The nanobody covers a stretch of β-strand at the N-terminus of its target, a TumE family toxin-antitoxin protein from Spirosoma. This surface offers backbone groups for hydrogen bonding, with side chains that alternate between charged and hydrophobic. The structures and binding outcomes described here all come from computation, not measurement.

Target sequence: MKLRIEFIDESVLYTNEYITSTIRKYAFQWQTASDSWLVRWDNVPHFPKIASFPHHRHDYRTGQEVVTDSFDVVLIDVLIYIGDQLQKA

Starting nanobody: QVQLQESGGGLVQAGGSLRLSCAASGTILSEYNNGWYRQAPGKEREFVATITDRGIKIYADSVKGRFTISRDNAKNTVYLQMNSLKPEDTAVYYCAVSSRGAILADGEVDYWGQGTQVTVSS

The two are predicted to dock like this:
């Protein structure tokens, strides 16, 4: 399932989930209205040293990519995170 | 007692535009999640768009950039503006209301409209 979610500050979340009986693959990409990347959550197995492997989070907001731990998030977890971030602004 | 009345469907050429309306009675739309589903002949009903009670807008990837959901609280009406229509958009479009979830699965829907036909000719 692929979605585009528009928030009150005009930022956007793009979702891509692929689910079978045995596999779940996901990517959640949060961007500004001008397509600048903010945060990405995914489980592509590129970071074997991350404690949460294969799950991880990319944060671009400082101008430099930072990859950190992330649990196996679903859409509602990501929406809560973004909602909290928007309220702090 | 909740009633949802869709209107604005019809026949349009590819590349054209239509605006669907869903007027509600027996409920206050702004207190719930409101959405649109569609069903083409021989296919399962599929999610199109939701506007949540908090104003978050959610779109299926197949319609992003072409469709816009909105709500007029004074008229208790939700709209779907459909631009750049394609033959693949041909379907019956249903208004949906839910107190649960973002209406991404039809099991989350509390109330359905009767549907309005949209036909896009090539």
């Amino acid at each position: 399932m692929k979605l585009r979610i528009e928030f009150i500050d005009e930022s956007v979340l793009y979702t891509n989930e692929y689910i079978t009986s045995t596999i779940r693959k996901y990517a959640f990409q949060w961007q500004t209205a001008s397509d600048s990347w903010l945060v990405r959550w995914d489980n592509v197995p590129h970071f074997p040293k991350i404690a949460s492997f294969p799950h991880h989070r990319h944060d671009y907001r400082t101008g430099q990519e930072v990859v950190t731990d992330s649990f196996d998030v679903v859409l509602i977890d990501v929406l809560i995170y973004i909602g909290d971030q928007l309220q702090k602004a | 007692q909740v009633q949802l009345q869709e209107s604005g469907g019809g026949l349009v050429q590819a590349g054209g535009s239509l605006r669907l309306s869903c007027a509600a009675s027996g409920t206050i739309l702004s207190e719930y999640n409101n959405g649109w589903y569609r069903q083409a002949p021989g296919k399962e009903r599929e999610f199109v768009a939701t506007i949540t009670d908090r104003g978050i807008k959610i779109y299926a990837d197949s319609v992003k950039g072409r469709f816009t959901i909105s709500r007029d609280n004074a008229k208790n009406t939700v709209y779907l503006q459909m631009n750049s229509l394609k033959p693949e958009d041909t379907a019956v479009y249903y208004c949906a209301v839910s107190s649960r979830g973002a209406i991404l699965a039809d099991g989350e829907v509390d109330y359905w409209g009767q549907g309005t036909q949209v036909t896009v000719s090539s």

Residues are numbered sequentially along each chain, without an antibody scheme. The binder's CDR2 and the framework after it run alongside the target strand, with backbone hydrogen bonds from binder Lys57, Tyr59 and Asp61 to target Glu6, Arg4 and Lys2, respectively. Binder Ile56 rests on target Phe7, and binder Ile58 on target Leu3 and Ile5. The binder's framework Phe47 and CDR3 Leu104 also meet that leucine, while its Lys64 lies against target Arg4 and Tyr14.

Each mutant is built on and compared with the template, the best design so far.

## Mutant 1: position 57

With Lys57Arg in CDR2, predicted affinity is higher. Lysine makes only the backbone hydrogen bond to target Glu6. Arginine keeps it, lies against the glutamate and forms a salt bridge with it, probably helped by its longer reach and broad guanidinium group. This mutant becomes the template.

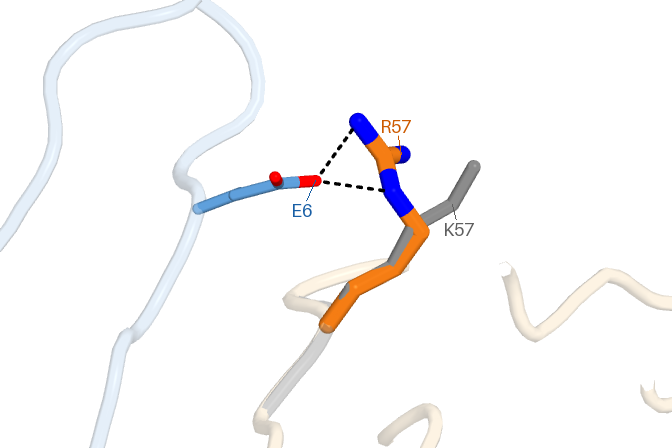
Lys57Arg beside target Glu6, with the old side chain in gray, the new one in orange and target residues in blue. The close-ups each come from a single predicted structure, whose polar contacts are dashed; some don't hold up in repeat predictions, and the text doesn't count them.

## Mutant 2: position 59

Tyr59Trp in CDR2 is strongly disfavored by the calculation. Tyrosine bonds to the backbone of target Arg4 and leans on target Glu6, whereas the mutant has no reliable placement on the target. The larger indole may not fit beside the paired strands. Tyrosine stays.

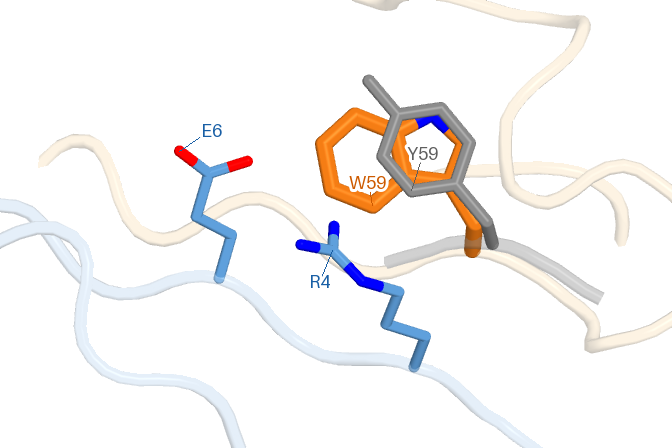
Tyr59Trp with target Arg4 and Glu6.

## Mutant 3: positions 58 and 59

The CDR2 pair Ile58Glu + Tyr59Lys is far less likely to bind, by the model, and no convincing complex emerges. Glutamate would bring charge to the target's hydrophobic Leu3 and Ile5, while lysine removes the ring lying on target Glu6. Either could be responsible, and neither is kept.

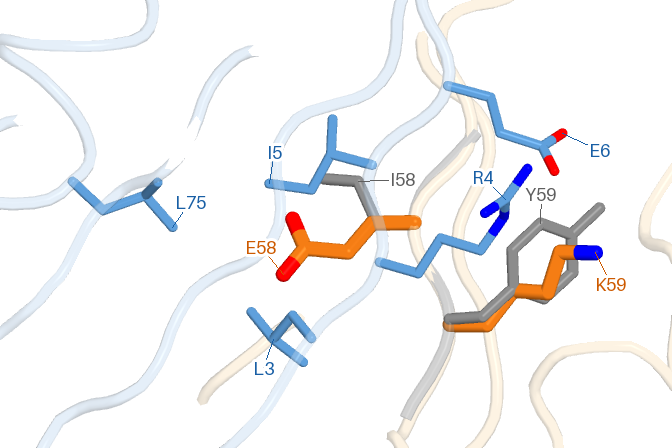
Ile58Glu + Tyr59Lys laid onto the template's pose, with target Leu3, Arg4, Ile5, Glu6 and Leu75.

## Mutant 4: position 58

Predicted binding is weaker with Ile58Met. Isoleucine spans target Leu3 and Ile5, but methionine holds only Ile5, and the binder's neighboring Arg57 stops packing against target Glu6. Hydrophobicity alone seems insufficient: a branched, strand-favoring side chain probably fits better than a flexible one. The template keeps isoleucine.

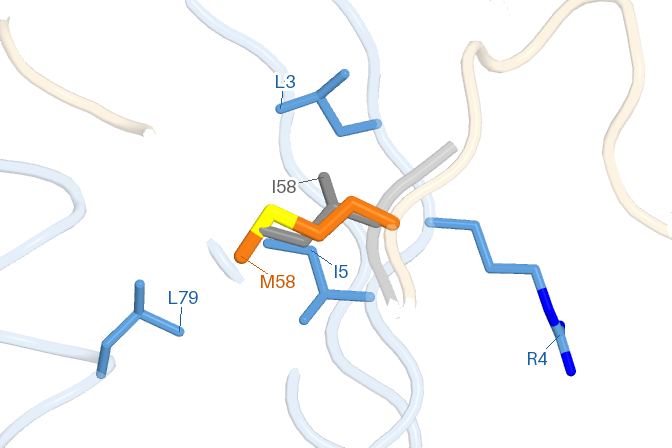
Ile58Met among target Leu3, Arg4, Ile5 and Leu79.

## Mutant 5: position 31

Glu31Arg leaves predicted affinity essentially unchanged. Neither side chain at this CDR1 position makes a lasting contact with the target, which is probably why reversing the charge matters so little. The replacement is not carried forward.

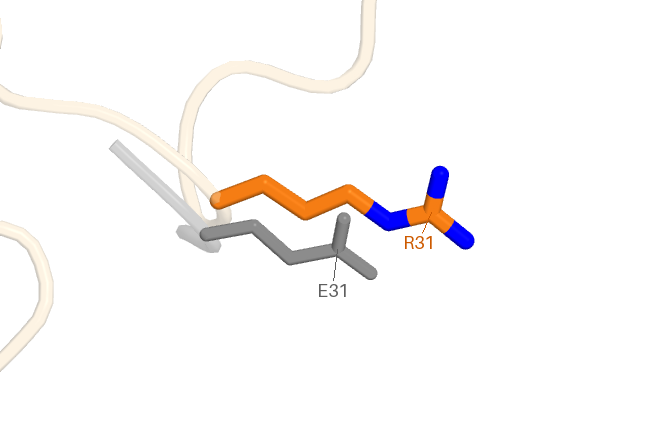
Glu31Arg, with no target residue near enough to be drawn.

## Mutant 6: position 58

The Ile58Tyr mutant is expected to be a much weaker binder. Where isoleucine sits against target Leu3 and Ile5, tyrosine leaves the model without a dependable arrangement. A bulky ring with a polar tip may crowd this patch and push the strands apart. Isoleucine remains.

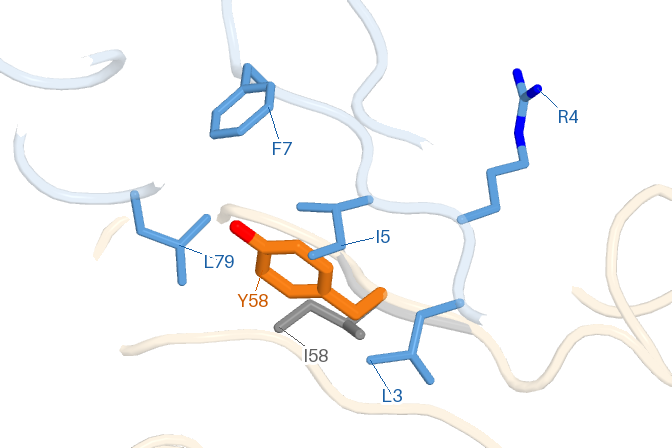
Ile58Tyr laid onto the template's pose, with target Leu3, Arg4, Ile5, Phe7 and Leu79.

## Mutant 7: positions 53 and 59

Asp53Ile + Tyr59Phe, both in CDR2, is favored by the calculation and becomes the template. Position 53 has no persistent target contact before or after. Phenylalanine preserves the backbone bond to target Arg4 and the packing on target Glu6, so the tyrosine hydroxyl appears dispensable. The contacts do not explain the gain, and neither replacement can be credited alone.

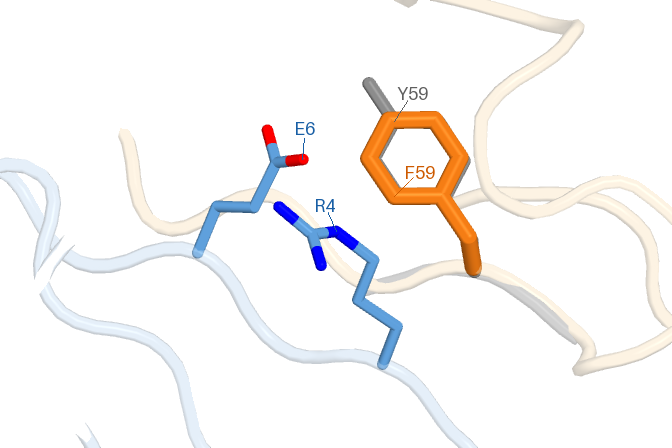
Tyr59Phe with target Arg4 and Glu6.

## Mutant 8: positions 56 and 100

Predicted affinity is far lower for Ile56Thr + Arg100Asn, which yields no trustworthy complex. In the template, CDR2 Ile56 covers target Phe7, while CDR3 Arg100 makes no steady contact. The smaller, more polar threonine may be a poor partner for that ring, though an indirect effect of the asparagine is also possible. Both are dropped.

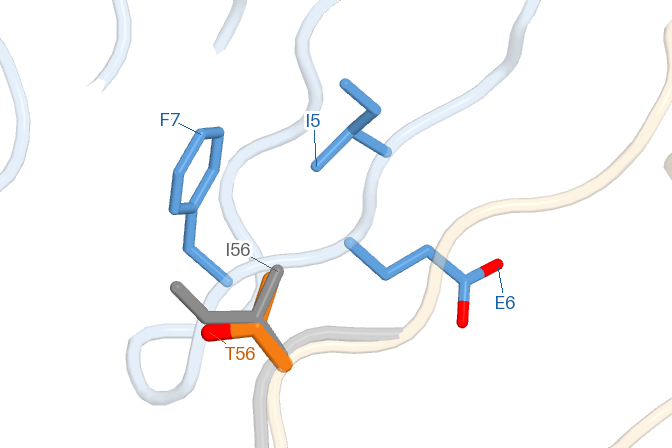
Ile56Thr laid onto the template's pose, with target Ile5, Glu6 and Phe7.

## Mutant 9: position 57

The reversion Arg57Lys is less likely to bind, by the model. The backbone bond to target Glu6 survives, but the salt bridge and side-chain packing disappear. This mirrors the first mutant and suggests that arginine's shape matters as well as its charge. Arginine stays.

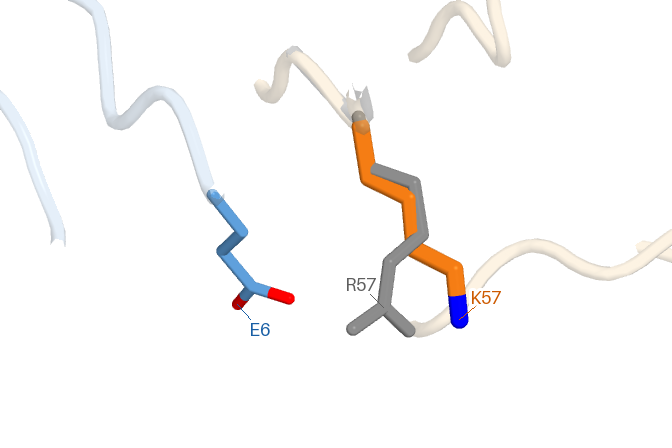
Arg57Lys beside target Glu6.

## Mutant 10: positions 57 and 104

Arg57Asn + Leu104Met makes predicted binding much weaker, and the model cannot place the binder with confidence. Short, neutral asparagine cannot form arginine's salt bridge to target Glu6, and methionine replaces the branched CDR3 side chain resting on target Leu3. Their effects cannot be separated, and the template stands.

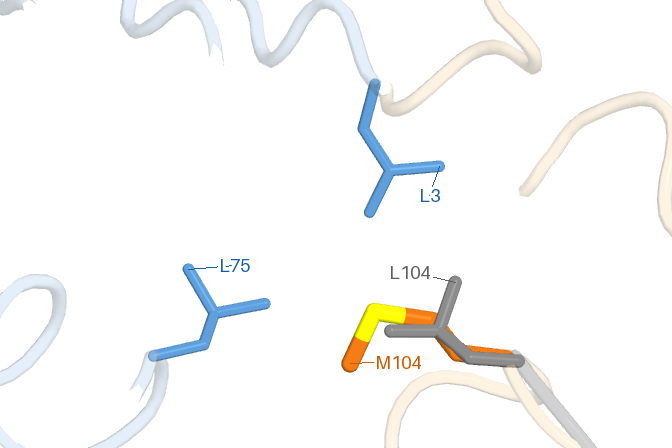
Leu104Met laid onto the template's pose, with target Leu3 and Leu75.

## Mutant 11: positions 55 and 57

Gly55Met + Arg57Lys is expected to be a weaker binder. In CDR2, glycine grazes target Glu6 and Ile8, and methionine grazes only Ile8. Lysine again retains just the backbone bond to target Glu6. That reversion is disfavored on its own, so it could account for the result, with no evident rescue from methionine. Neither is adopted.

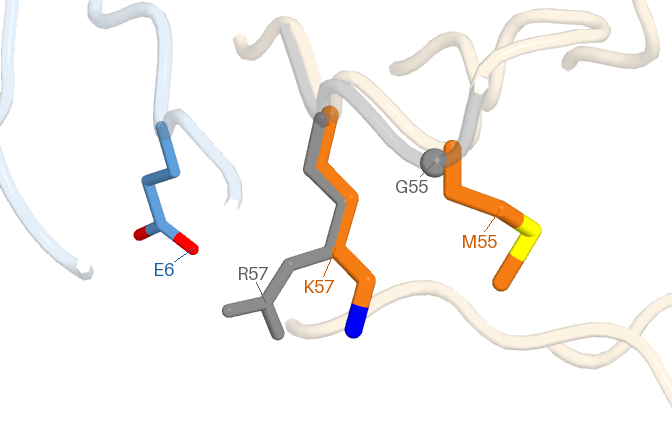
Gly55Met + Arg57Lys near target Glu6.

## Mutant 12: positions 57 and 59

The calculation strongly disfavors Arg57Ser + Phe59Pro and settles on no clear binding arrangement. Serine gives up the salt bridge to target Glu6. Proline removes the aromatic ring and lacks a backbone NH, which could disrupt pairing with target Arg4. Either may be enough, and the template is unchanged.

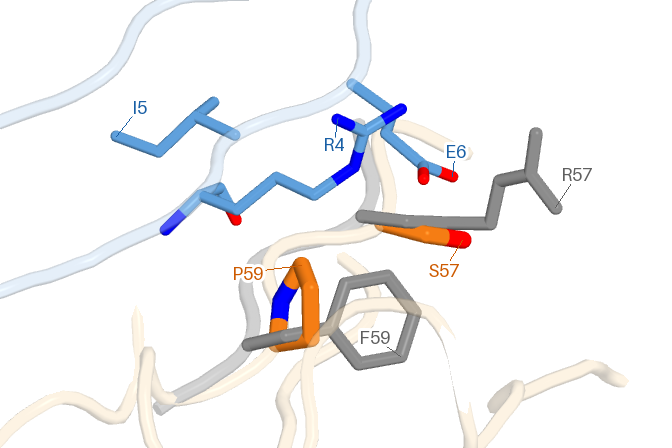
Arg57Ser + Phe59Pro laid onto the template's pose, with target Arg4, Ile5 and Glu6.

## Mutant 13: positions 102 and 105

For Ala102Leu + Ala105Arg in CDR3, predicted binding is stronger. Neither alanine has a lasting target contact, nor does the new arginine, but leucine brushes the target's helical Leu75 and Leu79. A little extra hydrophobic contact is a plausible explanation, although the touch is light and the replacements come together. Both enter the template.

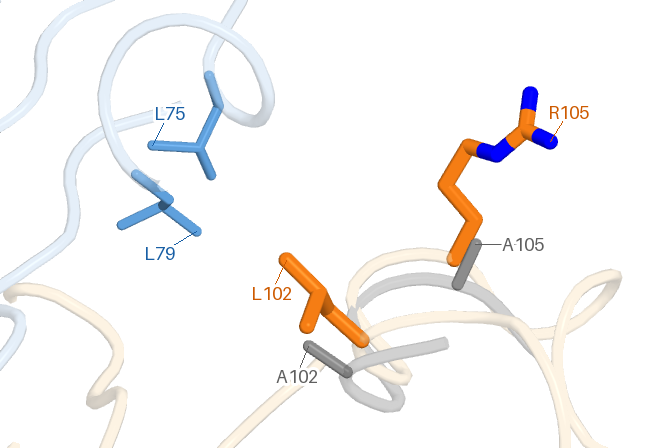
Ala102Leu + Ala105Arg with target Leu75 and Leu79.

## Mutant 14: positions 59 and 102

Phe59Gln + Leu102Pro is much less likely to bind, by the model, and has no dependable pose. Glutamine exchanges the ring on target Glu6 for a flexible polar chain. Proline removes the leucine near target Leu75 and Leu79 and may reshape CDR3. The cause could lie in either loop, and both replacements are discarded.

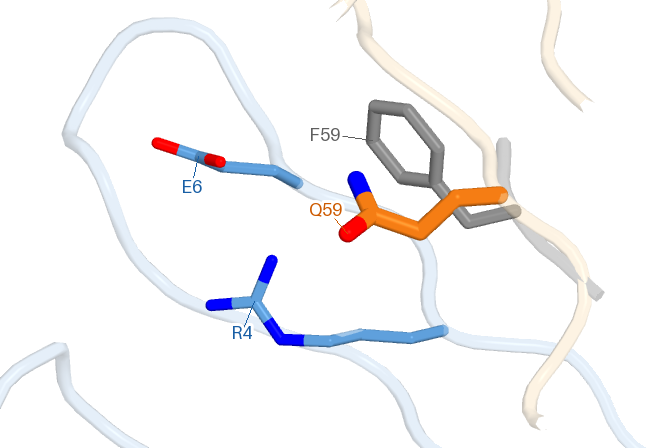
Phe59Gln with target Arg4 and Glu6.

## Mutant 15: position 59

With Phe59Ile, predicted affinity is far lower and the binder's placement becomes uncertain. Isoleucine is hydrophobic and suits strands, but lacks the flat face that phenylalanine lays on target Glu6, beside the backbone bond to target Arg4. Together with the tryptophan result, this points to a preference for a single six-membered ring. Phenylalanine stays.

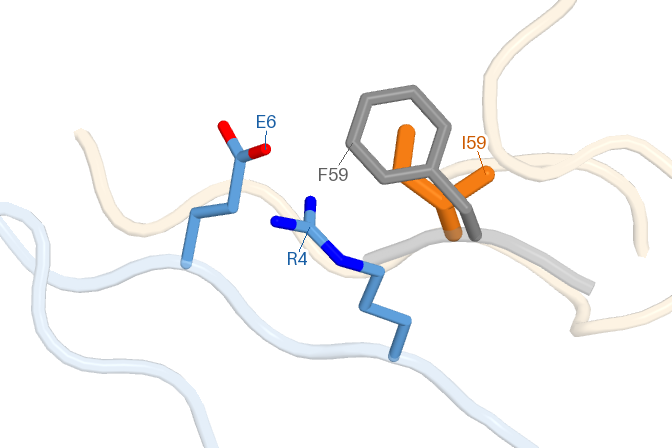
Phe59Ile with target Arg4 and Glu6.

## Mutant 16: positions 57 and 102

A much weaker binder is expected from Arg57Gly + Leu102Thr, for which no credible complex appears. Glycine removes the side chain that engages target Glu6 and may loosen the strand, while threonine offers less hydrophobic surface to target Leu75 and Leu79. Their shares are unknown, and neither is retained.

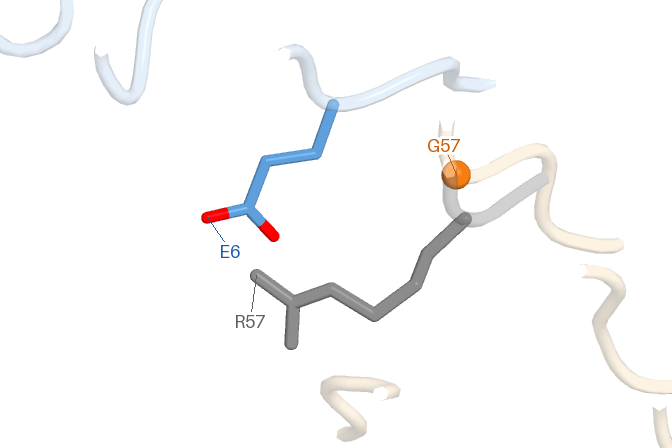
Arg57Gly beside target Glu6.

## Mutant 17: positions 54 and 104

Arg54Trp + Leu104Phe is disfavored by the calculation. In CDR2, tryptophan only skims target Ile8, as arginine does. In CDR3, phenylalanine loses leucine's contact with target Leu3 and finds no steady substitute. That loss is the likelier cause, though it is not tested alone. The template stands.

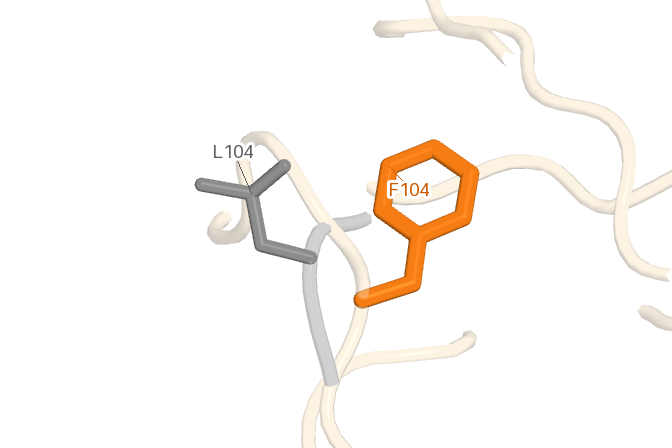
Leu104Phe, with the template laid onto the mutant's pose and no target residue near enough to be drawn.

## Mutant 18: position 102

Predicted binding is much weaker with Leu102Lys, and the template keeps leucine. Lysine loses the light touch on target Leu75 and Leu79. Since alanine is tolerated here without that contact, its loss hardly explains so large a drop. A charge beside the hydrophobic patch may carry its own penalty.

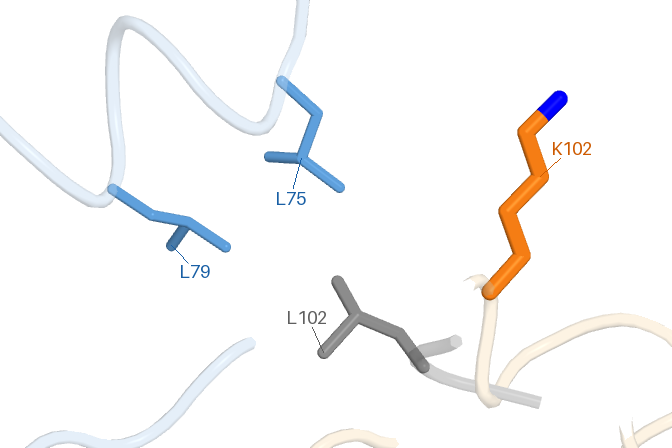
Leu102Lys with target Leu75 and Leu79.

## The resulting design

The best design is mutant 13, carrying Asp53Ile + Lys57Arg + Tyr59Phe + Ala102Leu + Ala105Arg. Its predicted affinity is far higher than that of the starting nanobody, although the modelled interface is only moderately confident.

Final sequence: QVQLQESGGGLVQAGGSLRLSCAASGTILSEYNNGWYRQAPGKEREFVATITIRGIRIFADSVKGRFTISRDNAKNTVYLQMNSLKPEDTAVYYCAVSSRGLILRDGEVDYWGQGTQVTVSS

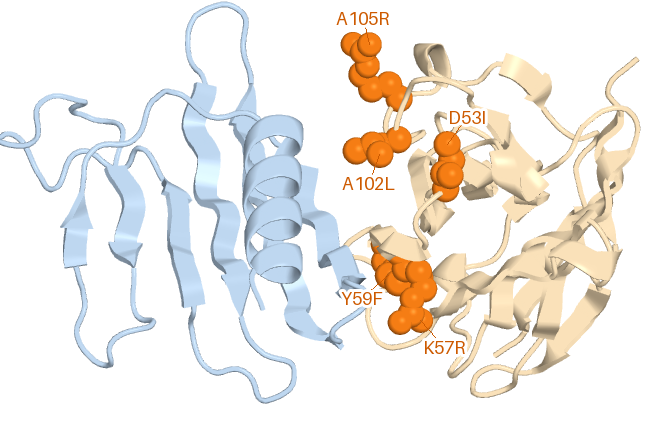
The whole final complex, with the target in pale blue, the binder in pale orange and side chains that differ from the start as orange spheres.

The predictions favor a binder that pairs with the target strand, using the backbone at positions 57, 59 and 61 to bond to target Glu6, Arg4 and Lys2. On the strand's charged face, they favor arginine at binder position 57 for the salt bridge to target Glu6, and phenylalanine or tyrosine at 59 to lie against it. On the hydrophobic face, they favor isoleucine at binder position 58 against target Leu3 and Ile5. The binder's Ile56 on target Phe7 and Leu104 on target Leu3 look worth keeping, though they change only in double mutants, and its Phe47, Asp61 and Lys64 make contacts but are untested. Leucine appears to suit binder position 102, near the target's helical leucines.

By these calculations, the binder replacements to avoid are lysine at 57 or 102, methionine or tyrosine at 58, and tryptophan or isoleucine at 59. Several of them preserve charge, hydrophobicity or aromaticity, which suggests that this surface selects for side-chain shape as well as chemistry.